# Reading the interface of a minibinder, edit by edit

The starting design is a 71-residue minibinder that meets its target with its first helix, several strands and nearby loops. The target is a mycothiol-dependent maleylpyruvate isomerase metal-binding domain-containing protein from Actinomycetes. All structures and binding changes here are computed predictions, not measurements.

Target sequence: MPVTPDDLDAAIGSVTAGLGQASGRDWSAVPGTGELTAWQTAEHLGDCLISYAGLLIARPSLPRFVCFEAVAEATAKPWELLEFVMVGGRVLGAVLRTTDPDVRAYHPSGEADIEGFAGMGCVEVLVHGEDMARGLGVTLDPPRDLCSRVLARMFPDVDAGDVDPWTALLWATDRTDLPGRPSREGWQWRSAPLDDPRSDRPNGS

Starting binder sequence: MKILNVSQGLYYRARRLLARAGGRRVFVVFRPRRAKEPILYEVFEDFDEESGWPVLRLRDPDGEVYTANAS

Modelled complex:
Amino acid sequence: MPVTPDDLDAAIGSVTAGLGQASGRDWSAVPGTGELTAWQTAEHLGDCLISYAGLLIARPSLPRFVCFEAVAEATAKPWELLEFVMVGGRVLGAVLRTTDPDVRAYHPSGEADIEGFAGMGCVEVLVHGEDMARGLGVTLDPPRDLCSRVLARMFPDVDAGDVDPWTALLWATDRTDLPGRPSREGWQWRSAPLDDPRSDRPNGS
Amino acid sequence: MKILNVSQGLYYRARRLLARAGGRRVFVVFRPRRAKEPILYEVFEDFDEESGWPVLRLRDPDGEVYTANAS
Repeated sequence: MPVTPDDLDAAIGSVTAGLGQASGRDWSAVPGTGELTAWQTAEHLGDCLISYAGLLIARPSLPRFVCFEAVAEATAKPWELLEFVMVGGRVLGAVLRTTDPDVRAYHPSGEADIEGFAGMGCVEVLVHGEDMARGLGVTLDPPRDLCSRVLARMFPDVDAGDVDPWTALLWATDRTDLPGRPSREGWQWRSAPLDDPRSDRPNGS
Repeated sequence: MKILNVSQGLYYRARRLLARAGGRRVFVVFRPRRAKEPILYEVFEDFDEESGWPVLRLRDPDGEVYTANAS
């Protein structure tokens, strides 16, 4: 089952609903991903989604990223950041739905097709959503069928067995450990089409 | 080659700093998920050996080099 723009919409809806429970907190006072606060992580996520749309539209002939950065106003409140993320997702979704399915476009992780961009968008939303949720003290509960399909498309060489698909996706992206499995430090996703031998990267670490 | 998963924001900031560096060394502070404290990395541009595509490398204080993966 492919990953679709509807899946991106569902991932964003689930994550923003969960994070919205913490809209009364100071997002600049809690951690997000890496060195970022939750506030900065939300801004990064919105920018990431818009940047993916930019890559699909521009399709640079050389491997380079977009020449712009989308930022939120410094005074943006948590609900405005969630709106920013939603807008970025709708922009990407619109581009995904209207781009010729044969198009491939540069991404730093490798050239990707439409499904690859949808899958990368879903991983960004779900995983950075979890980073923010951990800093904010909220629990996310994304649809498990969505998590399963994203995991299968973006991490085709990962065998999670019978592990809950949300937990498995978090393990695959090094956000949690699984008993009896190696850590996924240094993980990589597969941006290229699964049936494309030209861009095959079988080692997803 | 070891992979370091960084935020897209850190990735873009590092690339912008390198573009403006004029040959000066560029450093970023980042805390990998498993690190207890932030680490100071030197950032430099390189090329992937197989694809020839430009990549961003980070060197930690012990000299270990990673390829940045923007995620």

The binder's helix sets Gln8, Tyr11 and Tyr12 against target Cys48, Pro108 and Phe65, respectively. Both ends of the binder gather around target Trp187. Binder Arg33 and Arg34 form salt bridges with target Asp174 and Asp177, while binder Trp53 and Pro54 rest on target Pro63. Each candidate is made from, and compared with, the best design so far, called the baseline.

1. What does Q8D do in the binder's helix? Prediction: Modelled binding stays about the same. Binder Gln8 lies against target Cys48, whereas Asp8 touches target His44 and hydrogen-bonds to it through the backbone. Its negative charge also comes near target Glu124, which may offset the new bond. The baseline keeps Gln8.

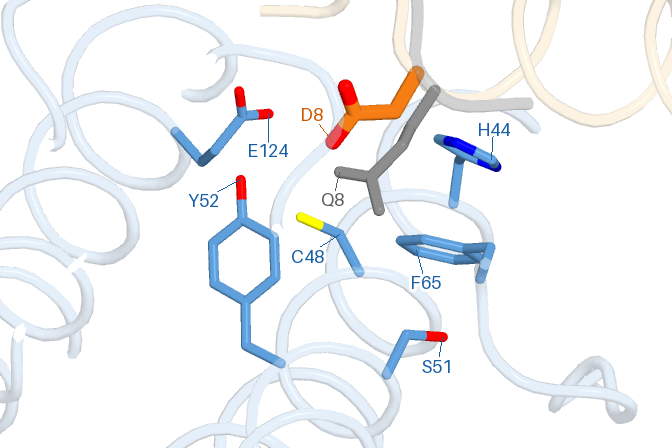
Q8D near target His44, Cys48 and Glu124, with the old side chain gray, the new one orange and target residues blue. Here and below, any dashes link polar atoms that lie close in one sampled model; the text follows the consensus of the predictions, so the two can differ.

2. How does A70E+S71H fare at the end of the chain? Prediction: The candidate is a far poorer predicted binder. In the baseline, binder Ala70 grazes target His107 and Trp189, and binder Ser71 rests on target Trp187 while its backbone bonds to His128. The candidate cannot be placed reliably on the target, so neither edit can be singled out, and both are dropped.

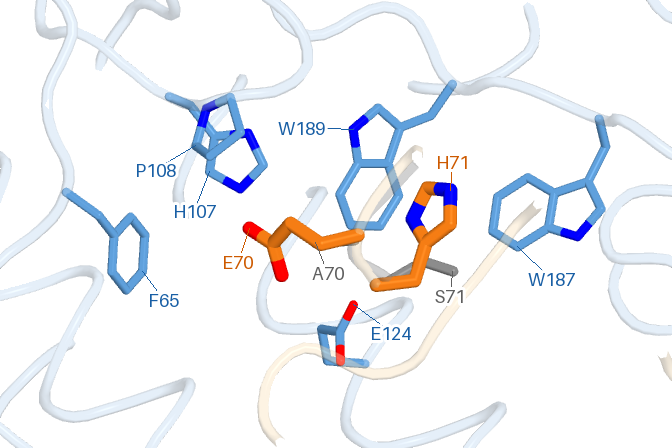
A70E+S71H beside target His107, Glu124, Trp187 and Trp189.

3. What follows from the larger side chains of Q8R+S71Y? Prediction: Computed affinity hardly moves. Binder Arg8 keeps the contact with target Cys48, reaches Phe65, and adds a salt bridge to Asp47 and a hydrogen bond to Ser51. Binder Tyr71 spreads over target Glu124, His128, Arg175, Trp187 and Trp189. However, binder Gly9 and Asn69 lose their hydrogen bonds to target His44 and Trp187, so gains and losses may cancel. The baseline stands.

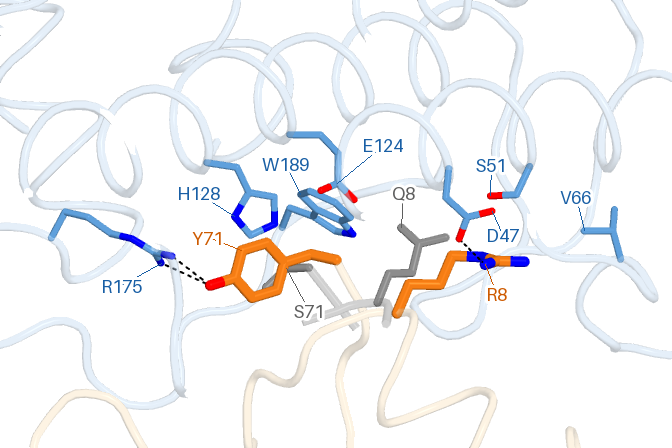
Q8R+S71Y among target Asp47, Ser51, His128, Arg175 and Trp189.

4. Does R31K, an exchange of positive residues in a loop, matter? Prediction: The candidate outperforms the baseline in silico. Binder Arg31 only brushes target Gly34, and Lys31 sits just as lightly against target Gly34 and Glu35. The slimmer lysine may fit more easily beside this target loop, though such faint contacts explain little. R31K enters the baseline.

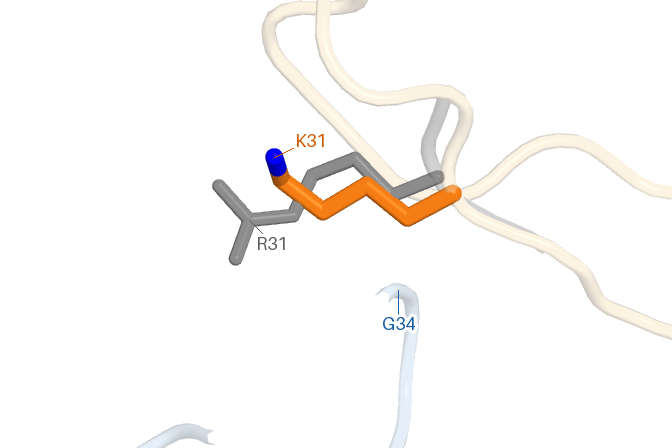
R31K next to target Gly34.

5. What if R13Y+R15L replaces two arginines in the helix? Prediction: The modelled interface deteriorates sharply. Binder Arg13 has no stable partner on the target, while Arg15 leans on target Phe65. With tyrosine and leucine in their places, no dependable binding position emerges. Lost charge or a more hydrophobic helix surface could be responsible, but the contacts do not settle it. Neither edit is kept.

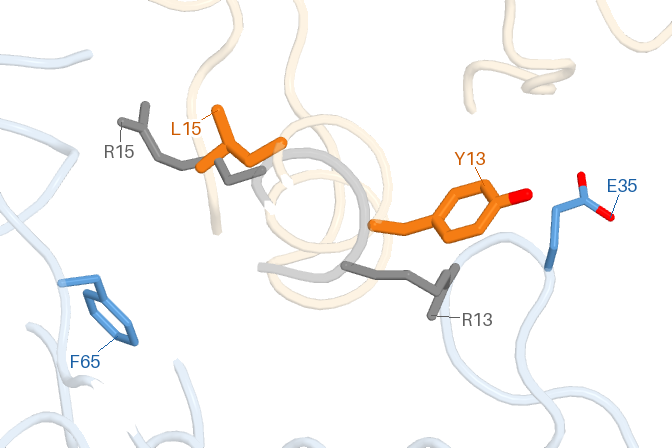
R13Y+R15L with target Glu35 and Phe65.

6. How does I3A+N69D affect the binder's first and last strands? Prediction: The candidate is expected to bind far worse. Binder Ile3 covers target Gly186 and Gln188, and binder Asn69 hydrogen-bonds to the backbone of target Trp187. Alanine offers less packing surface, and aspartate lacks asparagine's hydrogen-bond donor, so either could loosen the hold on this loop. The candidate's placement is too uncertain to tell, and the baseline is unchanged.

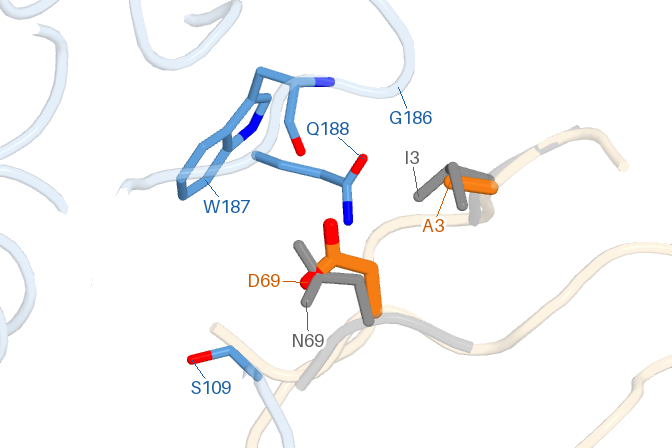
I3A+N69D laid onto the baseline's pose, near target Ser109, Gly186, Trp187 and Gln188.

7. What comes of the two valines in F30V+S71V? Prediction: The modelled interface improves. Binder Val30, like the phenylalanine before it in the second strand, scarcely reaches the target. Binder Val71 retains serine's contacts with target Trp187, Trp189 and His128 and adds a backbone bond to His44. Binder Gln8 gains a bond to target Ser51, although binder Gly9 and Asn69 lose their bonds. A compact nonpolar side chain plausibly suits the tryptophans, but the edits are not separated. Both carry forward.

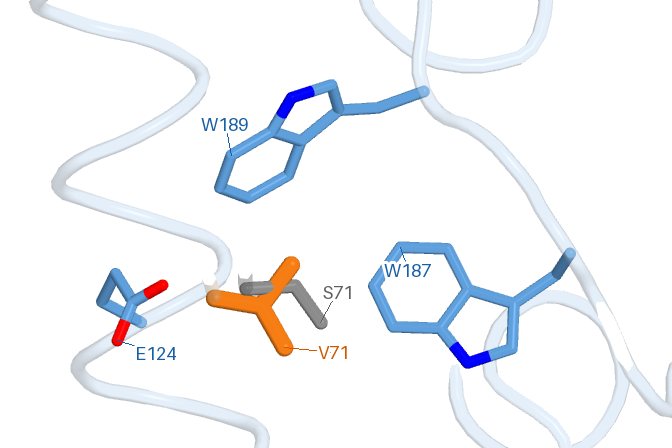
S71V beside target Glu124, Trp187 and Trp189.

8. Where does K31R+R34M take the binder's charged loop? Prediction: Computed affinity falls steeply. Binder Lys31 now nestles against target Gly34 and Glu35, and binder Arg34 pairs with target Asp174 and Asp177. The candidate has no trustworthy pose. Methionine cannot form those salt bridges, and arginine already trails lysine at position 31, so both edits may contribute. Both are discarded.

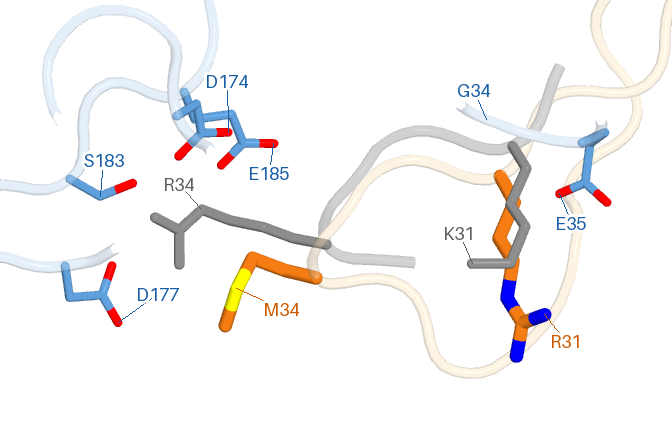
K31R+R34M with target Gly34, Glu35, Asp174, Asp177 and Glu185.

9. What happens to the helix contacts with G9Y+Y11R? Prediction: The candidate is level with the baseline in silico. Binder Gly9 skims target His44 and Glu69, whereas Tyr9 reaches target Leu36. Binder Arg11 lies on target Pro108 as tyrosine does. Binder Tyr12 gains a hydrogen bond to target Asp47, but binder Gln8 lets go of target Cys48 and Ser51. This looks like an even trade, and neither edit is adopted.

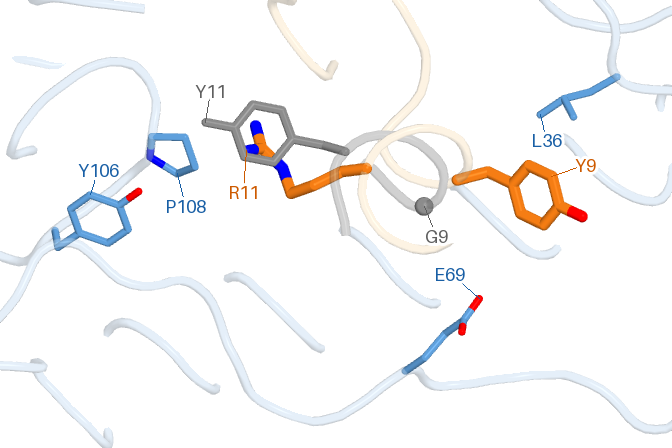
G9Y+Y11R near target Leu36, Glu69, Tyr106 and Pro108.

10. How does V30Y, which puts a ring back in the second strand, turn out? Prediction: It makes a much poorer predicted binder. Binder Tyr30 presses against target Glu35, which Val30 only grazes, while binder Lys31 loses its packing against target Gly34. Since earlier baselines carry phenylalanine here, the trouble may be tyrosine's hydroxyl or a shift of the adjoining loop more than the ring itself. Val30 stays.

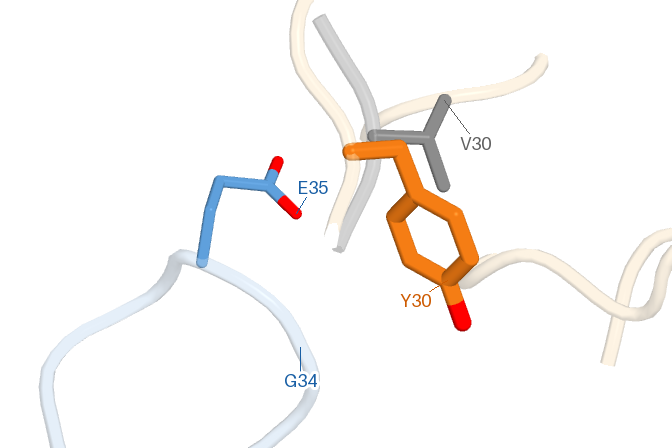
V30Y beside target Gly34 and Glu35.

11. What is the effect of trimming a loop arginine with R33A? Prediction: Expected affinity is essentially unchanged. In this baseline, binder Arg33 forms a salt bridge with target Asp131 but also lies against the like-charged target Arg175. Ala33 gives up both and merely brushes target Asp174. Attraction and repulsion may roughly balance at this spot. The baseline retains Arg33.

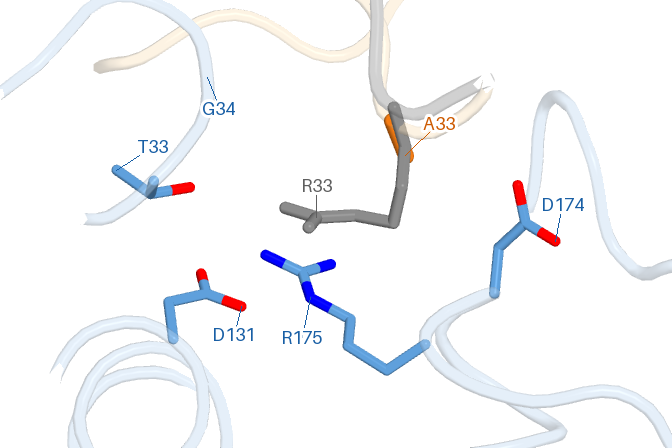
R33A among target Asp131, Asp174 and Arg175.

12. What does L10K+K31N do by moving a lysine from loop to helix? Prediction: The candidate underperforms badly in silico. Binder Lys10 forms a salt bridge with target Glu35, which Leu10 hardly reaches. Binder Asn31 keeps the contact with target Gly34 and the backbone bond to Glu35, but no longer packs against Glu35. That loss, or removing a leucine that may support the binder's fold, could outweigh the new charge pair. Both edits are set aside.

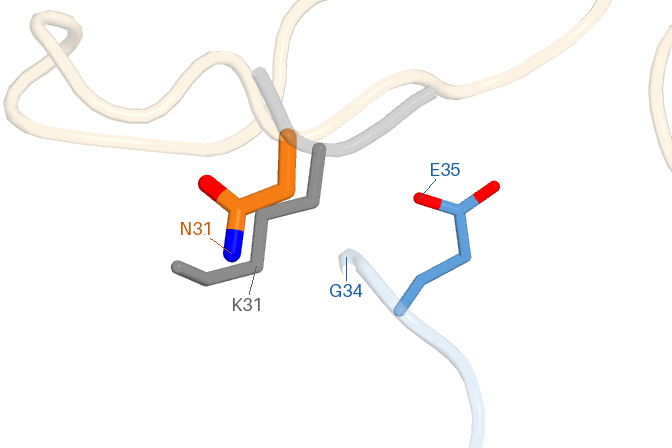
K31N next to target Gly34 and Glu35.

13. How do the two acidic residues of R15E+N69D fare? Prediction: Modelled affinity rises greatly. Binder Glu15, like Arg15, stays at the fringe of target Pro63, Arg64, Phe65 and Tyr106. Binder Asn69 is by now only loosely engaged, whereas Asp69 settles against target Ser109 and hydrogen-bonds to its backbone. Binder Tyr11 and Ala70 also gain contact with target Phe65, and binder Arg13 with target Glu69. A carboxylate is a good partner for a backbone NH, but N69D cannot take sole credit, and it accompanies a large drop in candidate 6, with a different partner edit and baseline. Both edits join the baseline.

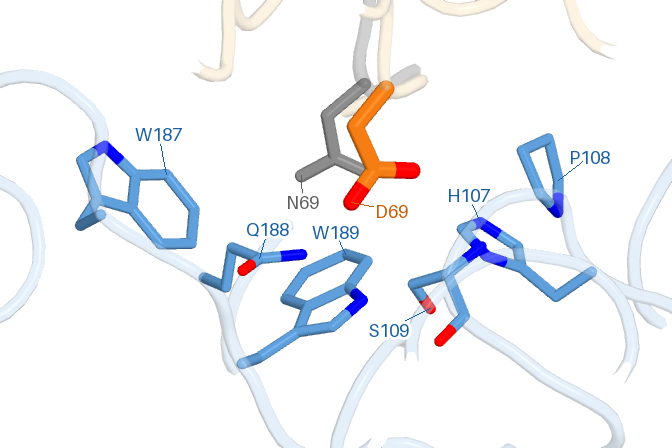
N69D near target His107, Pro108, Ser109 and Trp187.

14. What does E15W+V71K change? Prediction: The candidate is predicted to bind worse. Binder Trp15 finds no lasting contact in place of glutamate's faint ones. Binder Lys71 still lies on target Trp187 and Trp189 but loses the backbone bond to His128. Binder Ala70 loses its bond to target His107, and binder Asn5 its packing on target Trp187. Despite new bonds elsewhere, a long charged residue may unsettle the chain end, though Trp15 could share the blame. The baseline holds.

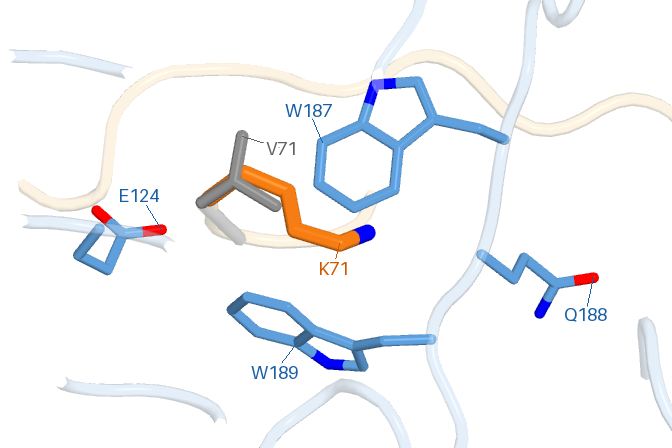
V71K beside target Glu124, Trp187, Gln188 and Trp189.

15. What results from E15L+W53R, in the helix and fourth strand? Prediction: The modelled interface deteriorates severely. Binder Glu15 is peripheral, but Trp53 lays its broad ring against target Pro63 and Tyr106. The candidate finds no convincing position on the target. Losing that ring packing is a plausible cause, although neither edit is tested alone. Neither carries forward.

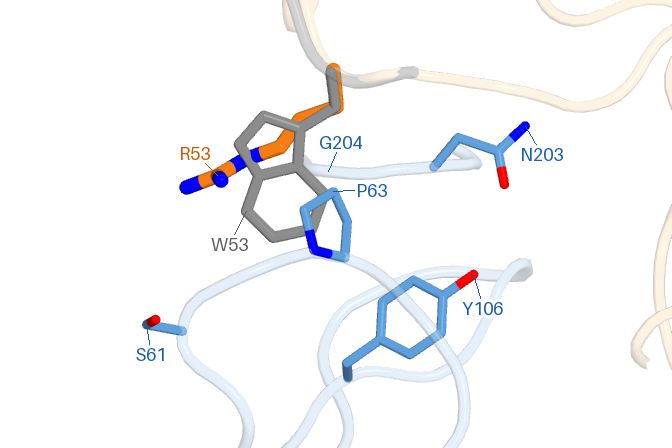
W53R laid onto the baseline's pose, near target Pro63, Tyr106 and Asn203.

16. Does P54F, in the same strand, make a difference? Prediction: The candidate performs about like the baseline in silico. Binder Pro54 sits against target Pro63, while the larger Phe54 only skims it. Close packing at this position therefore seems to contribute little. Pro54 remains.

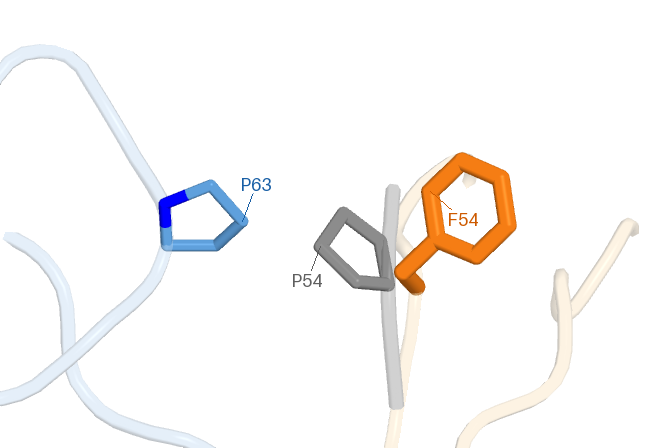
P54F next to target Pro63.

The best design overall is candidate 13, which carries R15E+F30V+R31K+N69D+S71V relative to the start. It is predicted to bind far better than the starting design, and its interface is modelled with confidence.

Final binder sequence: MKILNVSQGLYYRAERLLARAGGRRVFVVVKPRRAKEPILYEVFEDFDEESGWPVLRLRDPDGEVYTADAV

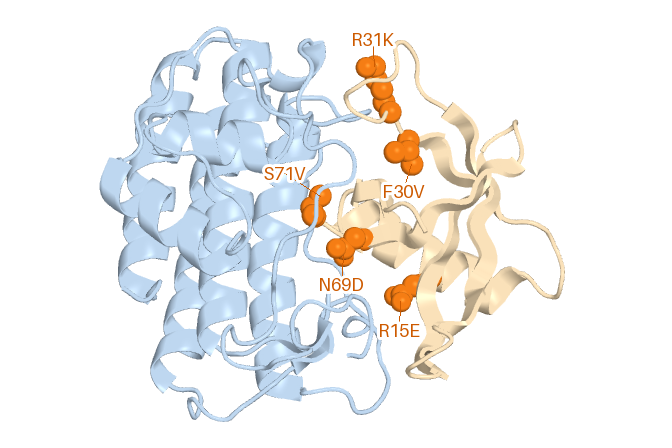
The whole final complex, with the target pale blue, the binder pale orange and the side chains that differ from the start as orange spheres.

What does this target want from a binder? The predictions favor a close fit at the binder's tail: Asp69 against target Ser109, a small Ala70 by target Phe65 and His107, and a compact nonpolar Val71 on target Trp187 and Trp189, with its backbone bonded to His44 and His128. They also favor hydrophobic Ile3 beside target Gly186 and Gln188, positive Arg34 facing target Asp174 and Asp177, and aromatic Trp53 on target Pro63 and Tyr106. These preferences are inferred from paired edits. Single edits support lysine over arginine at binder position 31 and valine over tyrosine at position 30, both near target Glu35. In the favored helix, binder Gln8, Tyr11 and Tyr12 gather around target Phe65, with Glu15 at the edge.

The predictions are largely indifferent to the replacements tried at binder positions 8, 9, 11, 33 and 54. They argue against the combinations that put charge at positions 70 or 71, place leucine or tryptophan at position 15, or remove Ile3, Lys31, Arg34 or Trp53. They also give little reason to add bulk or a salt bridge when existing contacts are lost in exchange.